User: The target is an acylphosphatase from Bacillaceae.

Target sequence: MKYVRIHVRGRVQGVGFRFFTQQLAMEHHVFGWVRNEDDGSVLIEATADDQDMKNFITQIKQGPSRFAKVQEADVTKLKGDPGFTSFGIKG

Starting minibinder: MKKKKKKKLTPEQEKELEEEAEKILEMLKSGKIDPEEAIKKFRELYEKFGKNSPRLRIIYKSFVQNVENENLSDKQILSLLEDYVKALLEQ

Expert: All structures and outcomes here come from prediction, and none from measurement.

User: The first trial makes the replacements Ile58Pro, Ser62Phe and Leu80Asp in the starting binder, our initial template. What happens?

Expert: The variant scores far below the template and cannot be placed reliably on the target. In the template's third helix, Ile58 grazes the target's Gln23 and Ser62 hydrogen-bonds to its Gln22; in the fourth, Leu80 rests against target Ile89. Proline can disrupt a helix, phenylalanine lacks serine's hydroxyl, and aspartate puts charge at a hydrophobic contact, so any could be responsible.

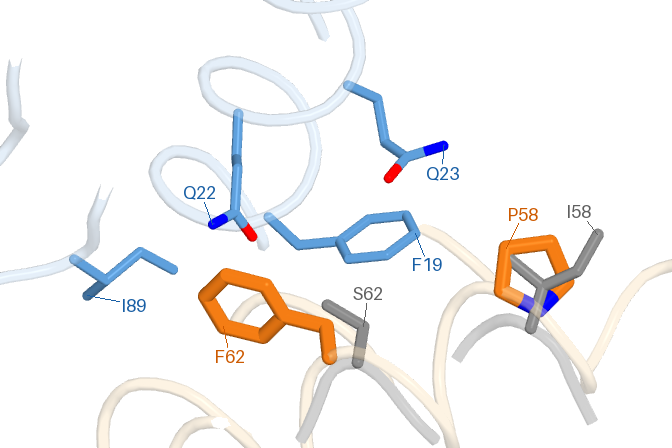
Ser62Phe and Ile58Pro overlaid on the template's pose, with old side chains gray, new ones orange, and target Phe19, Gln22, Gln23 and Ile89 blue. Here and below, any dashes link polar atoms that lie close in one sampled model; the description keeps to bonds found in a majority of the models.

User: What about Glu70Phe with Glu90Tyr?

Expert: The modelled interface deteriorates sharply, leaving no dependable pose. The binder's loop residue Glu70 normally touches target Ile89. Glu90, late in the fourth helix, lies against target Phe20, Ser65 and Arg66, pairing with that arginine's charge and hydrogen-bonding to its backbone. Tyrosine cannot form the salt bridge and may be too bulky.

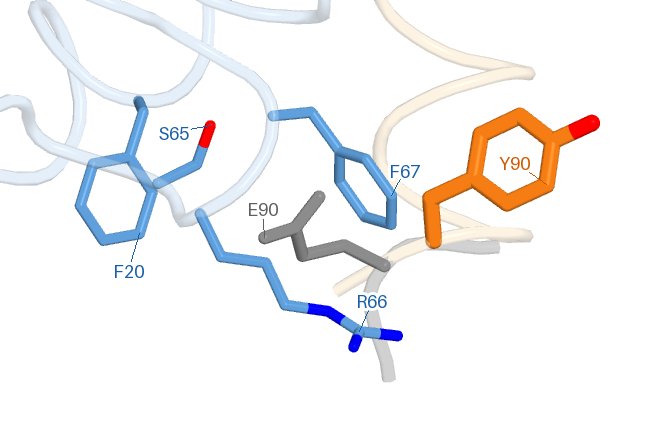
Glu90Tyr with target Phe20, Ser65, Arg66 and Phe67.

User: And Ile58Tyr with Glu90Phe?

Expert: This pair is predicted to diminish binding greatly. The binder's position is uncertain, so new contacts cannot be read. A ring at binder position 90 may again crowd the target around Phe20 and Arg66, though enlarging Ile58 could also contribute.

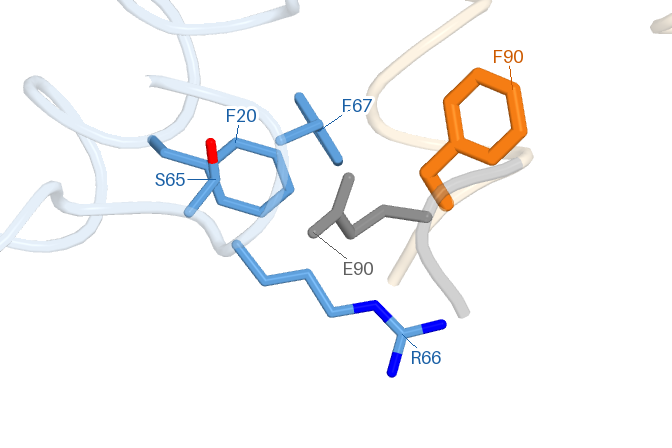
Glu90Phe with target Phe20, Ser65, Arg66 and Phe67.

User: How do Glu70Tyr, Ser79Ile and Glu82His fare?

Expert: They score far below the template, with no settled binding arrangement. In the binder's fourth helix, Ser79 hydrogen-bonds to target Arg18, and Glu82 skims target Gly14. Isoleucine removes the serine's hydroxyl, a plausible cost, but the rings at 70 and 82 arrive with it.

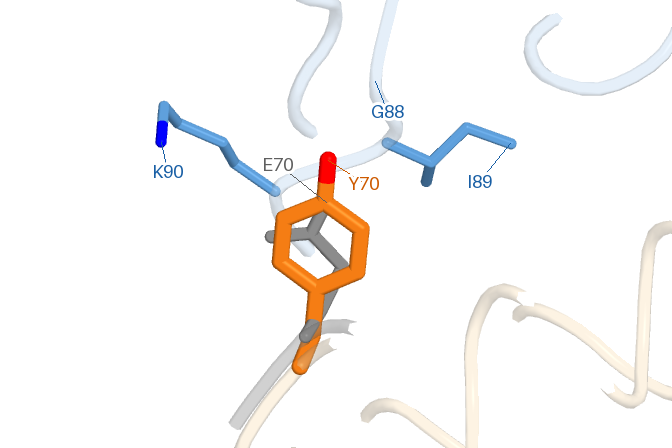
Glu70Tyr overlaid on the template's pose, with target Gly88, Ile89 and Lys90.

User: Next come Leu72Asp and Asp83His.

Expert: The modelled interface deteriorates severely, and the pose becomes uncertain. The binder's loop residue Leu72 only brushes target residues 89 to 91. Asp83, in the fourth helix, hydrogen-bonds to the backbone of target Gly14, Val15, Gly16 and Arg18, and forms a salt bridge with Arg18. Such a cradle of backbone amides suits a small anion, making histidine the likelier problem.

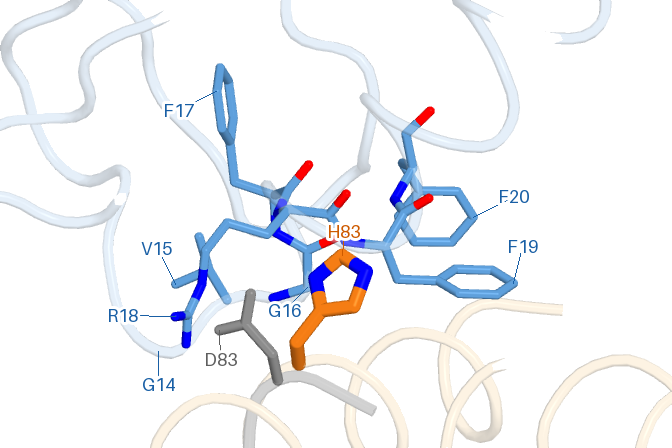
Asp83His overlaid on the template's pose, with target Gly14 through Phe20.

User: What does Leu80Tyr do alone?

Expert: It is predicted to diminish binding steeply, and no trustworthy pose emerges. Leucine gives the binder a compact hydrophobic contact with target Ile89. The longer tyrosine, with its polar tip, probably fits that space poorly.

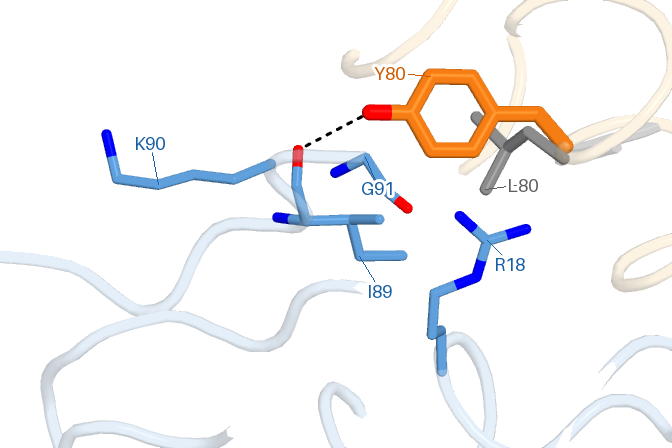
Leu80Tyr with target Arg18, Ile89, Lys90 and Gly91.

User: Suppose we combine Glu82Asp, Asp83Gly and Lys86Gly.

Expert: That variant scores far below the template and has no well-defined placement. It removes both the binder's Asp83 carboxylate and the Lys86 side chain that lies against target Val15. Evidently an aspartate at 82 cannot compensate, and the glycines may also loosen the helix.

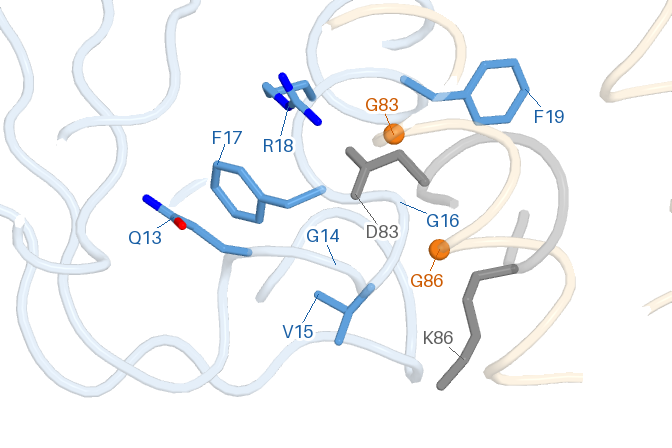
Asp83Gly and Lys86Gly with target Gln13 through Phe19.

User: How about Glu70Phe, Leu80Ile and Tyr84Phe?

Expert: The modelled interface deteriorates greatly, without a credible pose. All three original binder residues touch target Ile89, and Tyr84, in the fourth helix, also meets target Phe19 and hydrogen-bonds to Gln22. Reshaping this cluster may spoil its fit, but the individual effects cannot be separated.

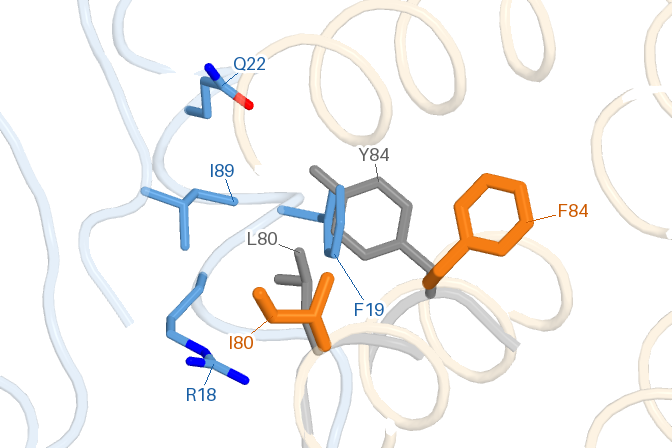
Tyr84Phe and Leu80Ile with target Arg18, Phe19, Gln22 and Ile89.

User: And Asp83Val by itself?

Expert: It scores far below the template, and the binder has no reliable position. Valine is fairly close to aspartate in size, but can neither accept hydrogen bonds from the target's backbone nor pair with its Arg18. This suggests that filling the space is not enough.

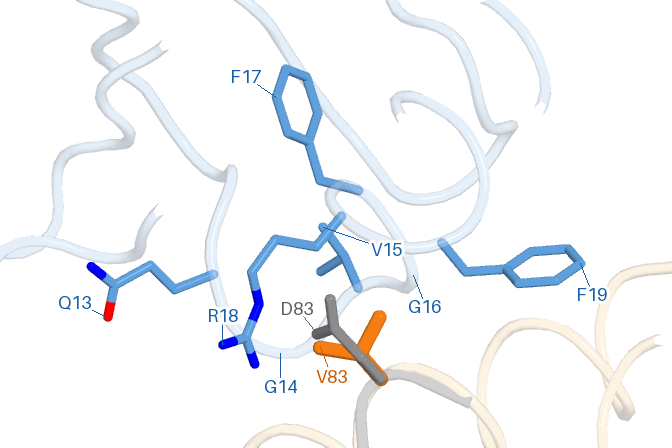
Asp83Val overlaid on the template's pose, with target Gln13 through Phe19.

User: What if it is Asp83Arg?

Expert: Arginine is also predicted to diminish binding drastically, leaving the pose unresolved. It would bring a long, positive side chain toward the target's backbone amides and Arg18. Every replacement tried here fits the inference that this site needs a compact negative group.

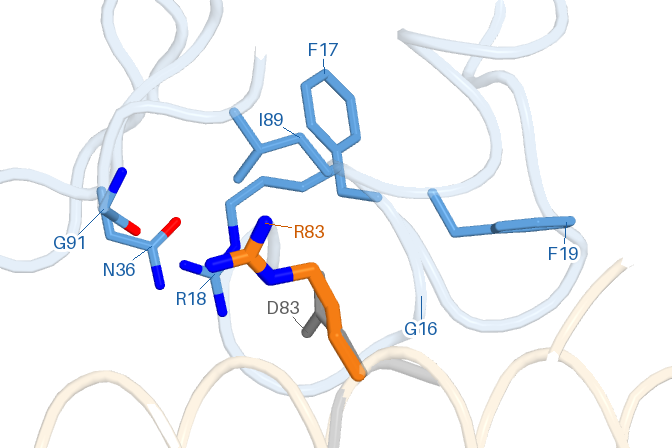
Asp83Arg overlaid on the template's pose, with target Gly16 through Phe19, Asn36, Ile89 and Gly91.

User: What comes of Asp34Thr with Glu90Ala?

Expert: The modelled interface improves greatly, and this becomes the template. Binder position 34, in a loop, has no steady target contact before or after. Ala90 gives up the salt bridge with target Arg66 but nestles against Phe20 and Phe67. The binder's Ile58 now reaches target Phe19, and its Leu89 backbone hydrogen-bonds to Arg66. Meanwhile, binder Asn66 loses its hydrogen bond to target Gln22, and Glu70 and Leu80 leave target Ile89.

A small side chain at 90 may let the helix settle against the target's aromatic rings, which would fit the tyrosine and phenylalanine results. Still, neither replacement is tested alone.

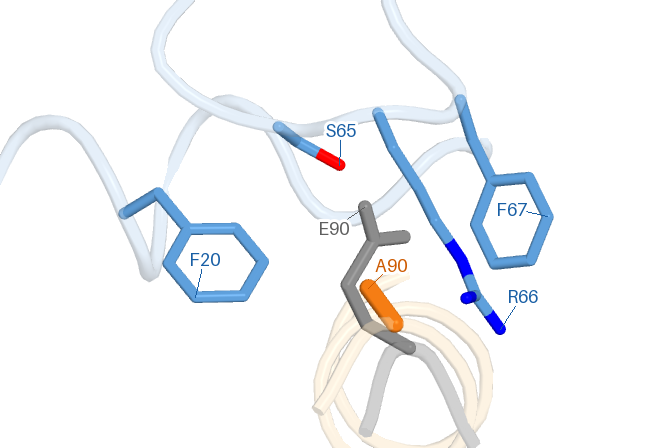
Glu90Ala with target Phe20, Ser65, Arg66 and Phe67.

User: On that template, what do Gln65Glu, Tyr84His and Lys86Gly do?

Expert: Together they are predicted to boost binding, and all carry forward. In the binder's third helix, position 65 loses its faint touch on target Gln22. His84 keeps tyrosine's contact with target Phe19, while Gly86 trades lysine's contact with Val15 for light ones with target residues 14 to 16 and Phe67.

Binder Asn66 regains its bond to target Gln22, and Glu70 and Leu80 return to Ile89, though Asp83 loses its bond to target Gly14. Smaller side chains may ease the fit, but the credit belongs to the set.

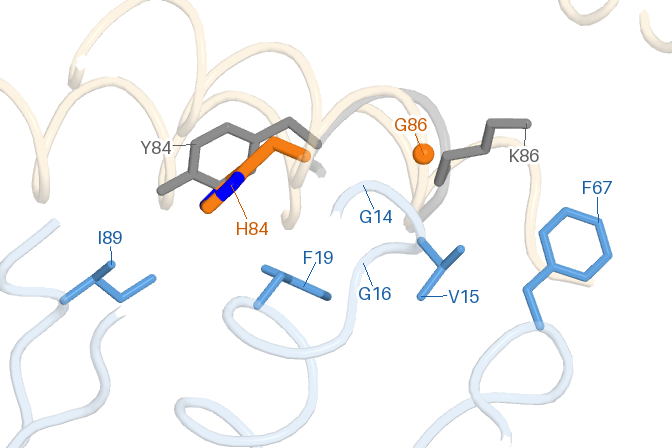
Lys86Gly and Tyr84His with target Gly14, Val15, Gly16, Phe19, Phe67 and Ile89.

User: Next are Ile59Lys, Leu72Ile and Leu80Ala.

Expert: These score far below the new template, with no convincing pose. The binder's Ile59, in the third helix, normally lies against target Phe19. Lysine brings charge to that hydrophobic contact and alanine shortens the reach toward target Ile89. Either could hurt, as could the change at 72.

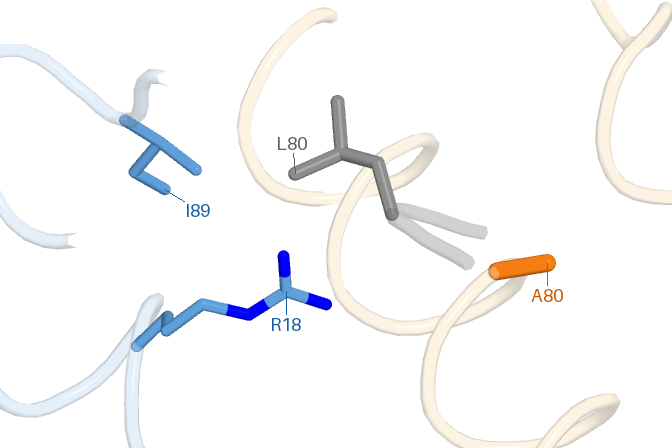
Leu80Ala with target Arg18 and Ile89.

User: What about Glu82Asp alone?

Expert: The modelled interface deteriorates sharply. The template's Glu82 now sits against target Gly14, which the shorter aspartate only grazes, and binder Glu70 loses contact with target Ile89. Since the charge is unchanged, reach may matter, although these modest shifts hardly explain so large a drop.

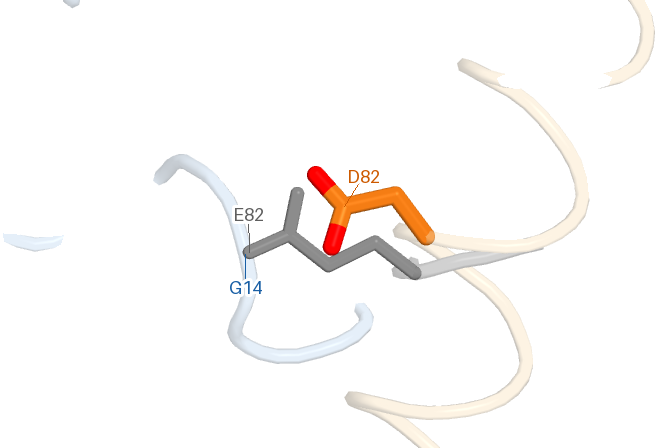
Glu82Asp with target Gly14.

User: And Leu25Gln?

Expert: It scores above the template and takes its place. Leu25, in the binder's first helix, has no steady target contact, whereas glutamine lightly touches target Gly14. A polar amide may suit that loop's backbone, but so faint a contact leaves the gain largely unexplained.

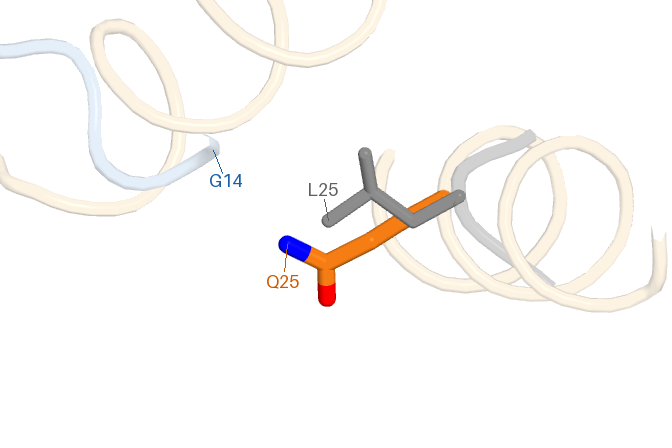
Leu25Gln with target Gly14.

User: How do Thr10Ser, Asn66Lys and Glu82Asp compare?

Expert: The combination is predicted to diminish binding greatly. Binder position 10, in a loop, remains without steady target contact. In the third helix, Lys66 still touches target Ile89 but swaps asparagine's hydrogen bond to Gln22 for one to the Ile89 backbone. Binder Ser62 also loses Gln22, Glu70 loses Ile89, and Asp82 only skims target Gly14. A new bond from binder Gln25 to the Gly14 backbone does not make up the difference.

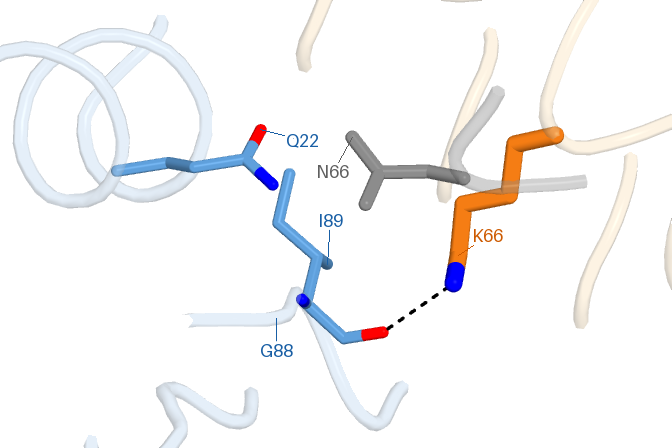
Asn66Lys with target Gln22, Gly88 and Ile89.

User: What does Asn66Lys do on its own?

Expert: It too scores far below the template. Lysine again bonds to the backbone of target Ile89, while binder positions 62 and 66 both release target Gln22. The binder's Glu70 and Gln76 also lose target Ile89 and Gly91, respectively. The longer, charged side chain seems to upset a network that asparagine fits.

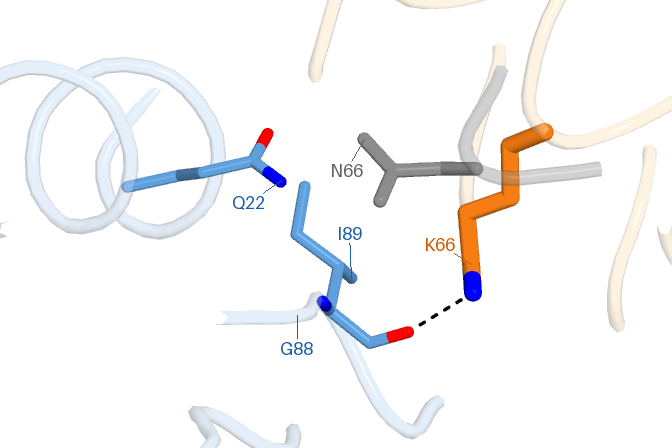
Asn66Lys with target Gln22, Gly88 and Ile89.

User: And Asn66Lys with just Glu82Asp?

Expert: The modelled interface again deteriorates severely. The same contacts with target Gln22, Ile89 and Gly91 disappear, and binder Asp82 makes only glancing contact with target Gly14. Each replacement is unfavorable alone, and neither rescues the other.

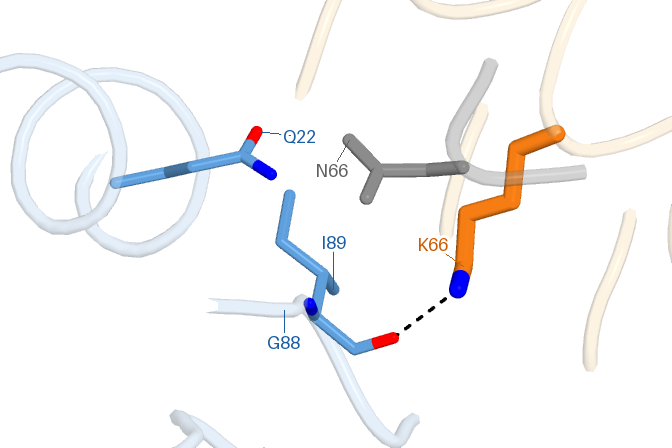
Asn66Lys with target Gln22, Gly88 and Ile89.

User: What happens with Ala87Tyr, Leu89Asn and Gln91Asp?

Expert: They are predicted to diminish binding substantially. In the binder's fourth helix, Tyr87 keeps alanine's contacts with target Phe19 and Phe20 and adds Gly16 and Pro64. However, binder positions 89 and 90 lose their backbone hydrogen bonds to target Arg66. Asn89 merely brushes target Phe67, and the terminal Asp91 grazes that residue as well as Arg66, which glutamine also skimmed. The bulky ring may displace the helix end, though it is not tested alone.

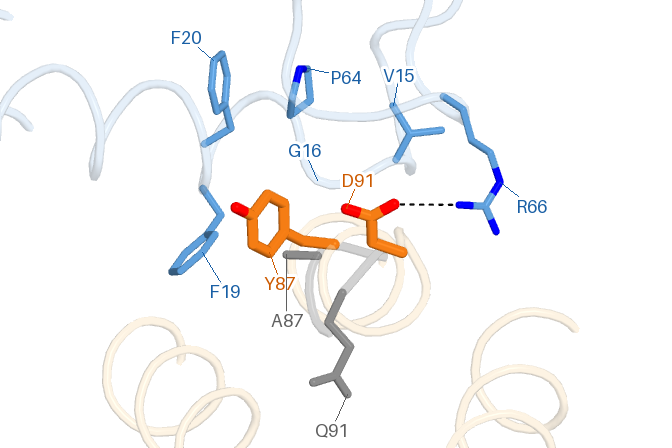
Ala87Tyr and Gln91Asp with target Val15, Gly16, Phe19, Phe20, Pro64 and Arg66.

User: Which design is best overall?

Expert: The template carrying Leu25Gln, Asp34Thr, Gln65Glu, Tyr84His, Lys86Gly and Glu90Ala scores far above the starting binder, and its interface is predicted with confidence.

Final sequence: MKKKKKKKLTPEQEKELEEEAEKIQEMLKSGKITPEEAIKKFRELYEKFGKNSPRLRIIYKSFVENVENENLSDKQILSLLEDHVGALLAQ

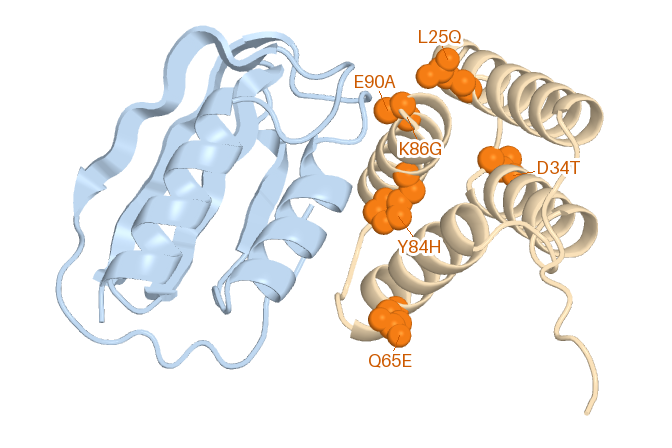
The final complex, with the target pale blue, the binder pale orange, and side chains that differ from the start as orange spheres.

User: So what does this target want from a binder?

Expert: The predictions favor an aspartate at binder position 83, which in the final model bonds to the backbone of target Gly16 through Phe19 and pairs with Arg18. Nearby, binder Ser79 hydrogen-bonds to target Arg18 and Asn36, and glutamate does better than aspartate at 82. Glutamine is preferred to leucine at 25.

The target's Phe19, Phe20 and Phe67 are covered by the binder's Ile58, Ile59, His84 and small alanines at 87 and 90, with the backbone at 89 and 90 bonding to target Arg66. The evidence for these residues, and for Gly86, comes from combined replacements. Short polar side chains at binder positions 62 and 66 hold target Gln22, while Leu80 and Glu70 meet target Ile89.

The predictions argue against replacing the binder's Asp83, shortening Glu82, or placing lysine at 66 or tyrosine at 80, and less directly against large rings at 70, 87 and 90. They favor a close fit, which an added contact or a retained salt bridge does not guarantee.